# Side-chain swaps in a nanobody against Desulfovibrio acyl carrier protein

Target, acyl carrier protein from Desulfovibrio: MKSLTHAAALEAVKAIVADIFECDPASLHETTRLMTDLPCESVDLLEISIRLGQACHIAVDDETAFLRSVRLWAADGPQALAAACPHLPEARREEIRLQVSASPALSPLSLGDLAHYATYAAAQG

Starting nanobody, numbered sequentially along the chain: QLQLVESGGGLVQAGGSMRLSCAASRNIADLLMGWHRQAPGKQRELVAKIGNIASSYADSVKGRFTISRDNTKNTVYLQMNSLKVEDTAVYYCAAYEDMLGKSYWGQGTQVTVSS

Predicted starting complex, target first:
Amino acid sequence: MKSLTHAAALEAVKAIVADIFECDPASLHETTRLMTDLPCESVDLLEISIRLGQACHIAVDDETAFLRSVRLWAADGPQALAAACPHLPEARREEIRLQVSASPALSPLSLGDLAHYATYAAAQG
Amino acid sequence: QLQLVESGGGLVQAGGSMRLSCAASRNIADLLMGWHRQAPGKQRELVAKIGNIASSYADSVKGRFTISRDNTKNTVYLQMNSLKVEDTAVYYCAAYEDMLGKSYWGQGTQVTVSS
């Protein structure tokens, strides 16, 4: 089983995203928000899911990877968020909870969150 | 709760340029913003979208139109160059709330390109 570091996962995510959105990879960071910093559409999420799965040799669960129910998880409390997002560090989950509280209509999903997902999914495999 | 007001439309000759503005009633820095257009007898279509880092364009306007934003003015712009008669439409500014699937729309501004 190949070990997948956070840094390697982040580089894969950045390469995929930079290609899809035709932007300079140097402008992409751990904290870049996929759905508000980039002109992301539903078809782009599908492409990211497929390419991330191929690049990292993982099965991507879109619900978890893209935080699709994060508003509900955060509203149900820290334990619900922890249960839904085992791939995320506790500090990042708390940050997400605060972000959702401040702007419930906007996705907090970052490129770092995708990298954490990939690392976690690779370790499960 | 979010008001968007477009301006800058009018009559322009083919080959000309025009800049549209969209003023927002509050802070839009964290919102994905866009321009759509609706020509007579056609459905509204996406023209351009802008996030904080990158923008995207419909194929029909790539290389001719540029979307931009000014965070200090809560304003989004559409620079339209090399205008064609088929660019004639009502242009609408939009803001998107991706988690709720909701959009906010301005009233639109008419752009008429004469040959």
């Amino acid at each position: 089983m190949k070990s997948l570091t956070h840094a390697a996962a982040l580089e894969a995510v950045k390469a995929i995203v930079a290609d899809i959105f035709e932007c300079d990879p140097a402008s992409l960071h751990e904290t870049t928000r996929l759905m508000t910093d980039l002109p992301c559409e539903s078809v782009d999420l599908l492409e990211i899911s497929i390419r991330l799965g191929q690049a990292c040799h993982i099965a991507v669960d879109d619900e978890t990877a893209f935080l699709r129910s994060v508003r509900l998880w955060a509203a149900d409390g820290p334990q619900a968020l922890a249960a839904a997002c085992p791939h995320l560090p506790e500090a990042r989950r708390e940050e997400i909870r605060l972000q959702v509280s401040a702007s419930p209509a906007l996705s907090p999903l970052s490129l770092g969150d995708l990298a954490h997902y990939a690392t976690y999914a690779a370790a499960q495999g | 709760q979010l008001q968007l007001v477009e301006s800058g439309g009018g009559l322009v000759q083919a080959g000309g340029s025009m800049r549209l503005s969209c003023a927002a009633s509050r802070n839009i820095a964290d919102l994905l913003m866009g321009w759509h257009r609706q020509a007579p007898g056609k459905q509204r279509e996406l023209v351009a979208k802008i996030g904080n880092i990158a923008s995207s364009y419909a194929d029909s306007v790539k290389g001719r139109f540029t979307i931009s934003r000014d965070n200090t003015k809560n304003t989004v712009y559409l620079q339209m160059n090399s205008l064609k008669v088929e660019d004639t439409a009502v242009y609408y500014c939009a803001a998107y709330e991706d988690m709720l699937g909701k959009s906010y729309w301005g009233q639109g501004t008419q752009v008429t390109v004469s040959s």

Every structure and every gain, loss or lack of change described here was computed, not measured.

1. The first mutant combined G51H and S56V in CDR2, and its modelled interaction was far weaker than that of the starting nanobody, the initial reference. Binder G51 had grazed target T36, D37 and L38, while binder S56 rested against target P39. The mutant could not be placed reliably. Histidine may have crowded the space left by glycine, but neither swap was tested alone.

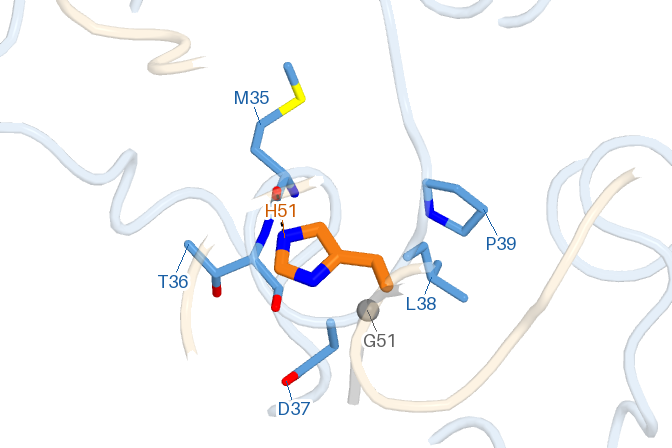
G51H beside target T36, D37, L38 and P39, with the old side chain gray, the new one orange and target residues blue. Here and below, any dashes link polar atoms that lie close in one sampled model; the discussion ignores those that don't recur across predictions.

2. Pairing D30M in CDR1 with D98F in CDR3 also weakened the modelled interaction greatly. Binder D30 had lain against target L106, and binder D98 had touched target M35 and hydrogen-bonded to the backbone of target S107. Phenylalanine's side chain cannot make that bond, but no dependable arrangement emerged to show which swap mattered.

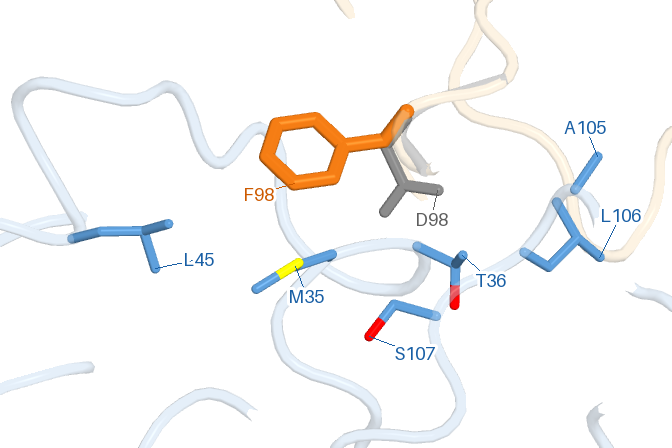
D98F near target M35, A105, L106 and S107.

3. With M99Q in CDR3, the modelled interaction stayed about the same, and the swap was not kept. Glutamine retained methionine's packing against target A105, L106 and S107 and its backbone bond to target A105. Packing against target R71 gave way to a backbone hydrogen bond. A flexible side chain of similar length apparently served equally well.

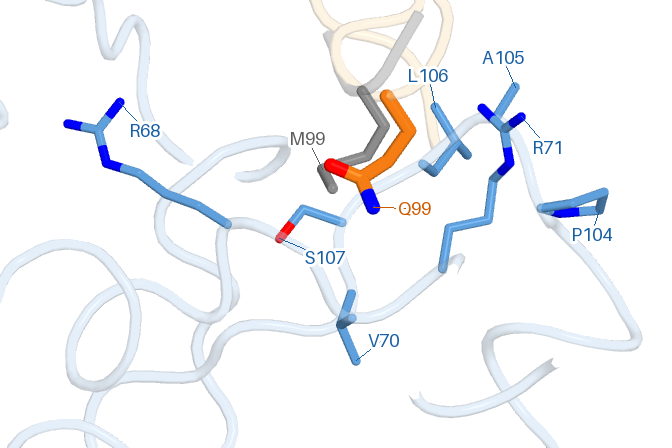
M99Q among target R71, A105, L106 and S107.

4. The modelled interaction became weaker when N52K in CDR2 accompanied M99I. Isoleucine preserved methionine's contacts. Lysine kept the backbone bond and packing with target D37 but lost asparagine's additional hydrogen bond to it. That loss is a plausible cause, though not an isolated one: an opposite charge need not replace a well-placed amide.

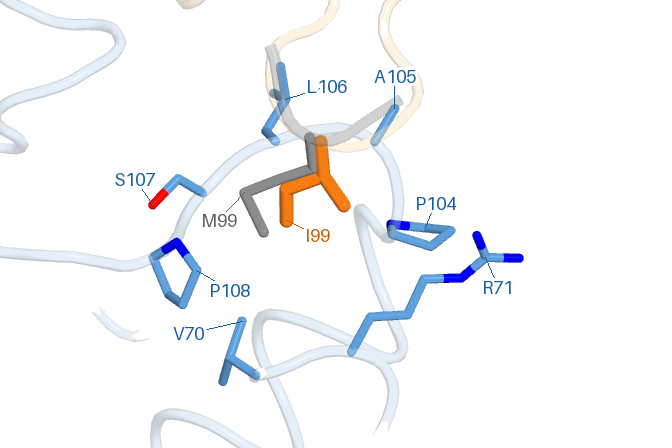
M99I among target R71, A105, L106 and S107.

5. A54V alone, in CDR2, made the modelled interaction much weaker. Alanine had lightly touched target F21, C23, D37, L38 and P39, whereas the valine mutant found no convincing position. Although this patch is largely nonpolar, it probably lacked room for a branched side chain.

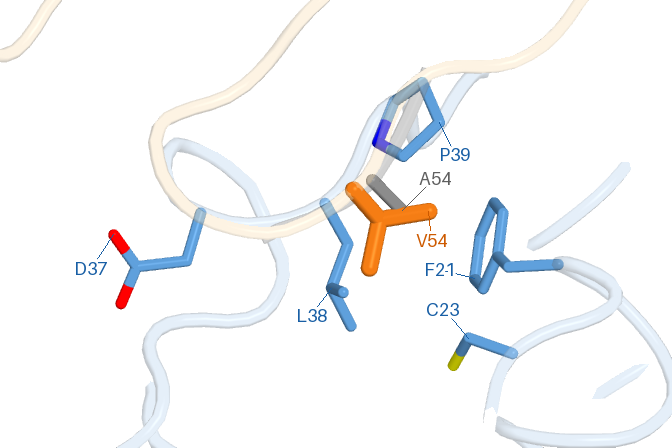
A54V beside target F21, C23, D37, L38 and P39.

6. The neighbouring swap I53W sharply weakened the modelled interaction. Isoleucine had fitted against target D37 and L38 while its backbone bonded to that of target D37. The mutant's placement was uncertain, but the bulky indole may have prevented the close approach that backbone pairing requires.

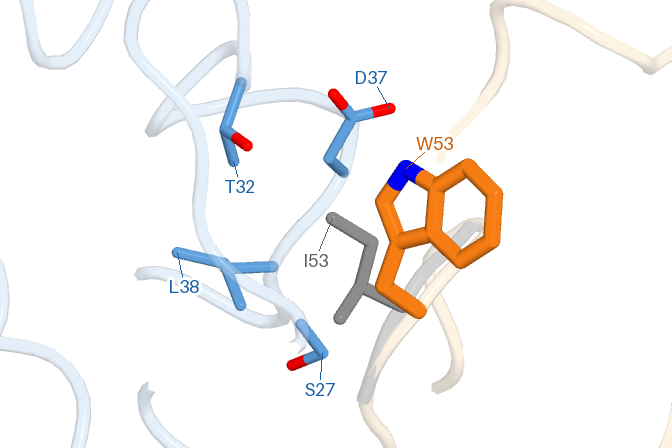
I53W, overlaid on the reference pose, near target S27, T32, D37 and L38.

7. A mutant carrying I53T and D98T gave a far weaker modelled interaction, with no trustworthy pose. Threonine offered less nonpolar surface than isoleucine for target D37 and L38, and it lacked aspartate's carboxylate for the backbone of target S107. The two effects could not be separated.

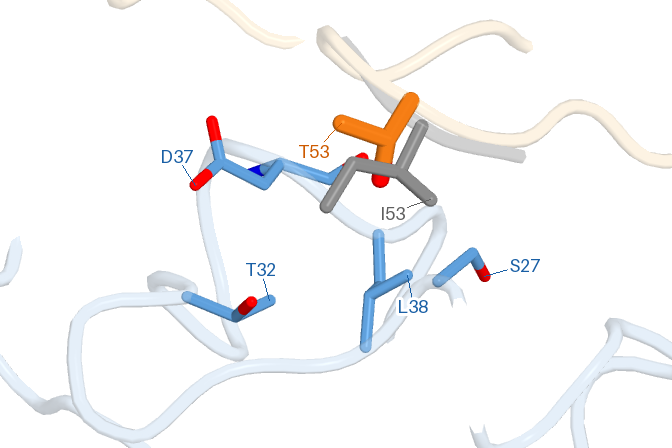
I53T near target S27, T32, D37 and L38.

8. With G51Q, the modelled interaction again became far weaker, and the nanobody had no well-defined position. This single swap suggested that glycine's lack of a side chain let CDR2 approach target T36, D37 and L38. The same crowding could account for the first mutant.

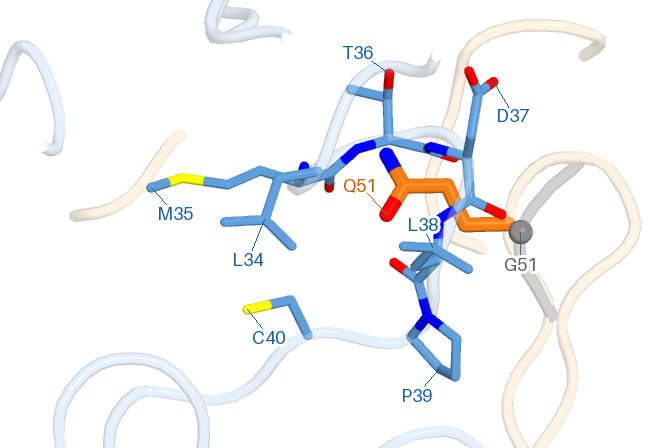
G51Q, overlaid on the reference pose, beside target T36, D37, L38 and P39.

9. Together, A54G and M99F greatly weakened the modelled interaction, leaving no reliable contacts to inspect. Glycine removed the methyl group near target F21 and C23 and may have loosened CDR2. Phenylalanine put a rigid ring where methionine had fitted against target R71 and A105 to S107. Either could have been responsible.

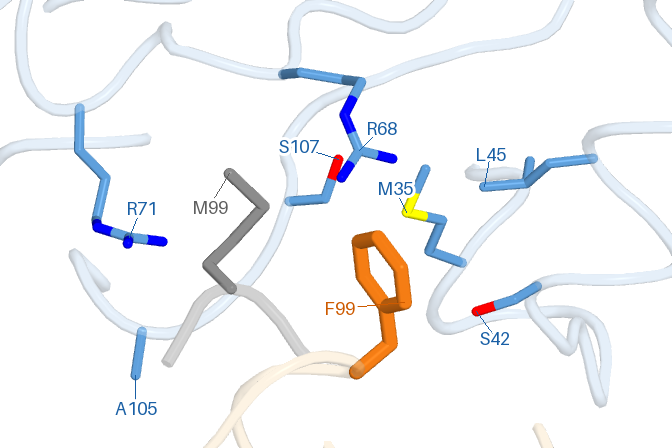
M99F, overlaid on the reference pose, near target M35, R71, A105 and S107.

10. L31Y in CDR1 made the modelled interaction stronger, and this mutant became the reference. Leucine had only brushed target L106, whereas tyrosine packed against it. The longer aromatic side chain probably reached a nonpolar surface that leucine could scarcely cover.

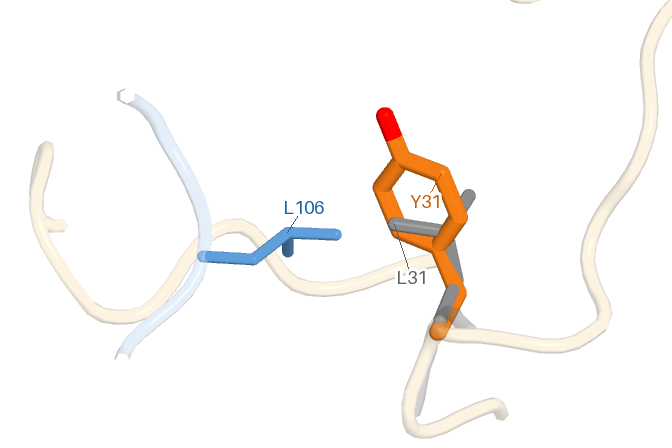
L31Y beside target L106.

11. Adding S55L in CDR2 and E97A in CDR3 strengthened the modelled interaction further, and both joined L31Y in the reference. Binder L55 only grazed target P39, as serine had, and lost serine's light touch on target F21. Binder A97 gave up most of glutamate's contact with target A105. Elsewhere, binder A54 gained a backbone bond to target D37, while binder M99 lost its packing against target R71. The benefit may have come from the loops settling differently, and could not be assigned to either swap.

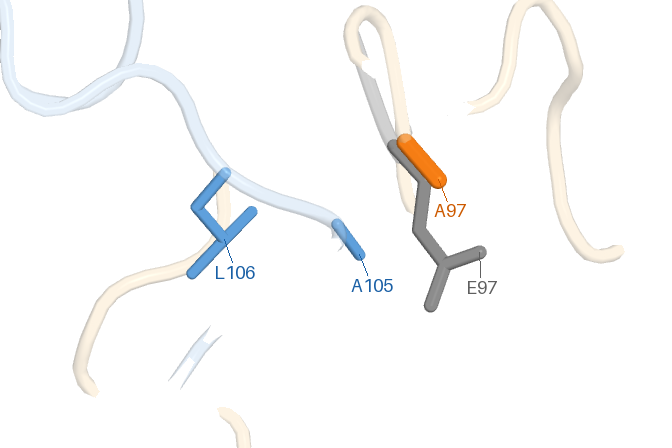
E97A beside target A105 and L106.

12. S103A in CDR3 gave a stronger modelled interaction and was carried into the reference. Neither serine nor alanine made lasting contact with the target, so local contacts did not explain the gain. Binder M99, however, regained target R71 and also packed against target V70, suggesting an indirect effect on loop shape.

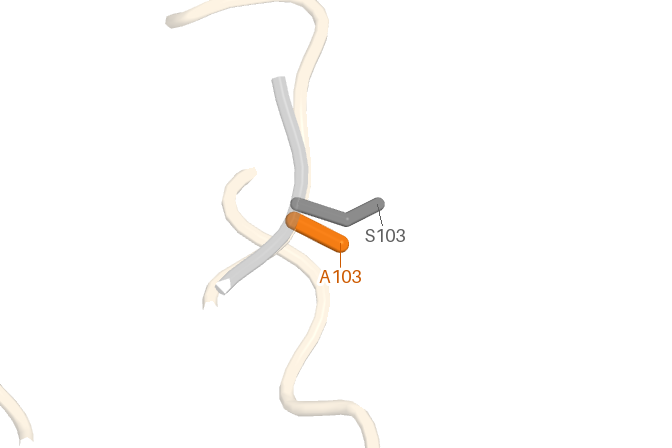
S103A, with no target residue close enough to be drawn.

13. Y31W left the modelled interaction essentially unchanged, so tyrosine stayed. Tryptophan kept the packing against target L106 and extended it to target A105. Either aromatic ring seemed sufficient, and the extra contact brought no predicted advantage.

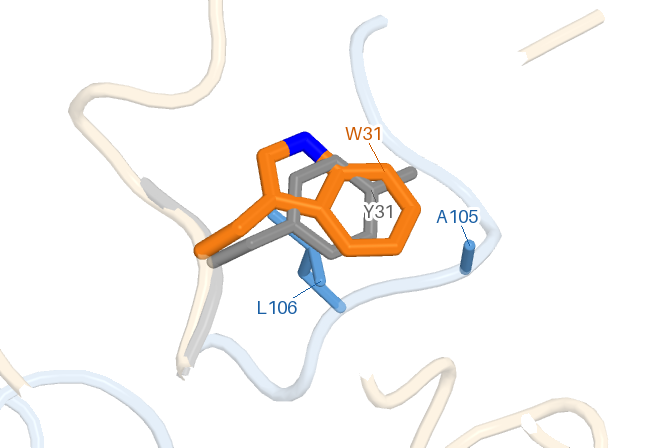
Y31W beside target A105 and L106.

14. After D98V, the modelled interaction was about as strong as before, and the reference kept aspartate. Valine retained the backbone bond to target A105 but lost the packing against target M35 and S107 and the hydrogen bond to the latter. Binder M99 also lost contact with target V70. These contacts therefore appeared dispensable in this reference, which cautions against blaming the loss of aspartate for mutants 2 and 7.

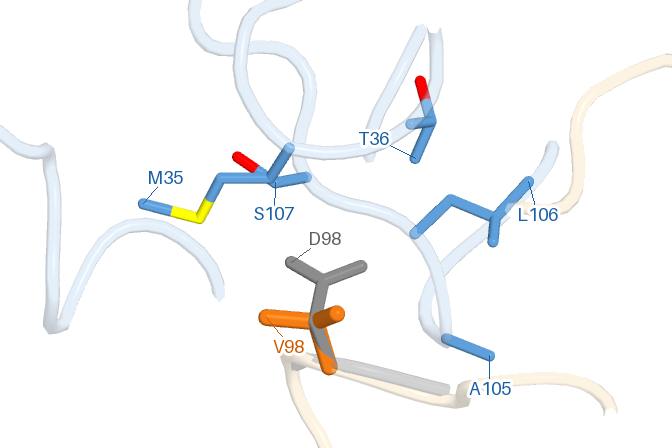
D98V near target M35, A105, L106 and S107.

15. K49W in CDR2 produced a far weaker modelled interaction. Lysine had lain against target P39 and formed a salt bridge with target E41. The mutant adopted a different pose, with tryptophan against target A75, S101 and P104 and hydrogen-bonded to the backbone of target S101. Lost charge, added bulk or both may have disfavoured the original arrangement.

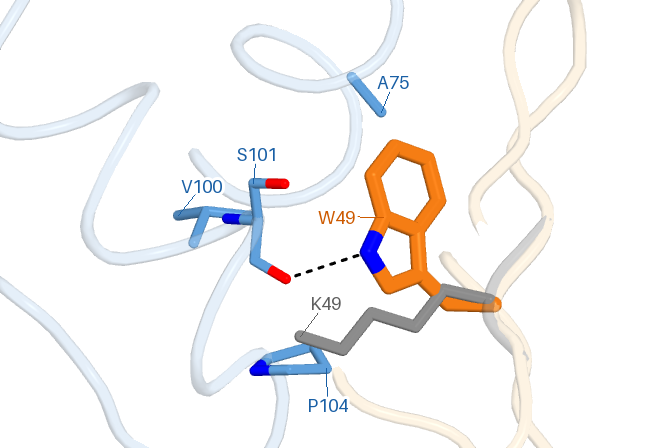
K49W, with the binders superimposed, near target A75, S101 and P104.

16. The swap Y31D made the modelled interaction much weaker, and no credible pose remained. A short, charged side chain replaced the ring that had covered target L106. Since leucine, tyrosine and tryptophan were all accommodated, this position appeared to need substantial nonpolar surface.

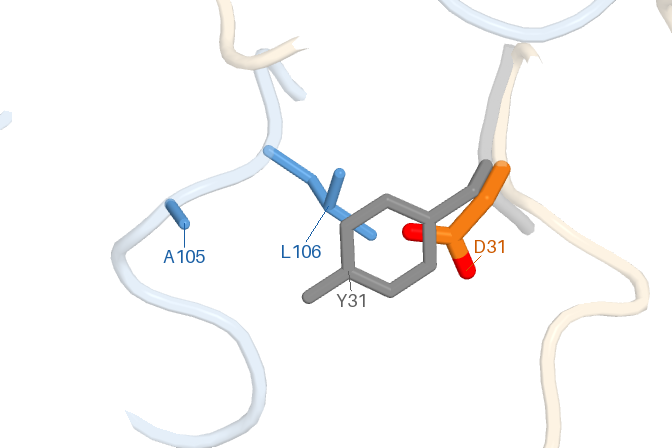
Y31D beside target A105 and L106.

17. With K49D, the modelled interaction weakened drastically. The pose changed, and aspartate made no persistent target contact in place of lysine's with target P39 and E41. In the original arrangement it would probably have repelled target E41. Both replacements of binder K49 removed the positive charge and displaced the nanobody, consistent with the salt bridge acting as an anchor.

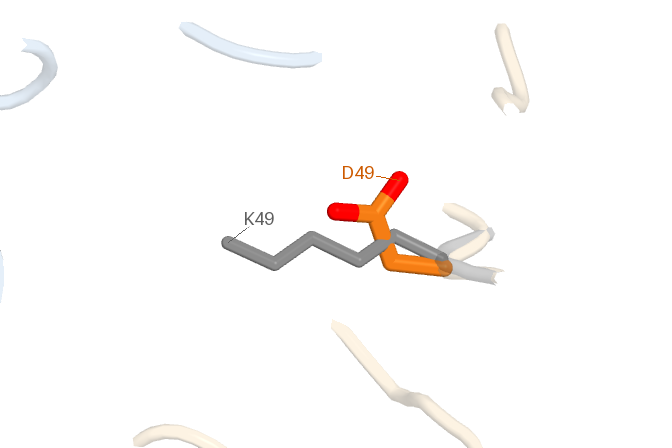
K49D, with the binders superimposed and no target residue close enough to be drawn.

The best design was mutant 12, which carried L31Y, S55L, E97A and S103A. Its modelled interaction was far stronger than the starting nanobody's, and its interface was predicted with confidence.

Final nanobody: QLQLVESGGGLVQAGGSMRLSCAASRNIADYLMGWHRQAPGKQRELVAKIGNIALSYADSVKGRFTISRDNTKNTVYLQMNSLKVEDTAVYYCAAYADMLGKAYWGQGTQVTVSS

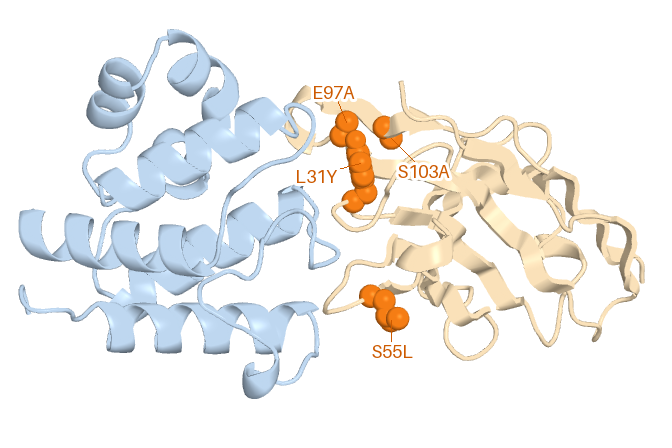
The whole final complex, with the target pale blue, the binder pale orange and side chains that differ from the start as orange spheres.

Against this target, the predictions favour a close-fitting CDR2, with the backbones of binder N52, I53 and A54 bonded to target D37. They favour lysine at binder position 49 for target E41, glycine at 51, isoleucine at 53, alanine at 54 and probably asparagine at 52. Binder L32 and S56 add packing against target P39.

Along target A105 to S107, the predictions favour an aromatic ring at binder position 31 and a flexible side chain such as methionine or glutamine at 99, while 98 accepts aspartate or valine. Binder A103 and the pairing of L55 with A97 appear to help indirectly. The changes to avoid are extra bulk at binder positions 51, 53 and 54, loss of the lysine at 49, and aspartate at 31.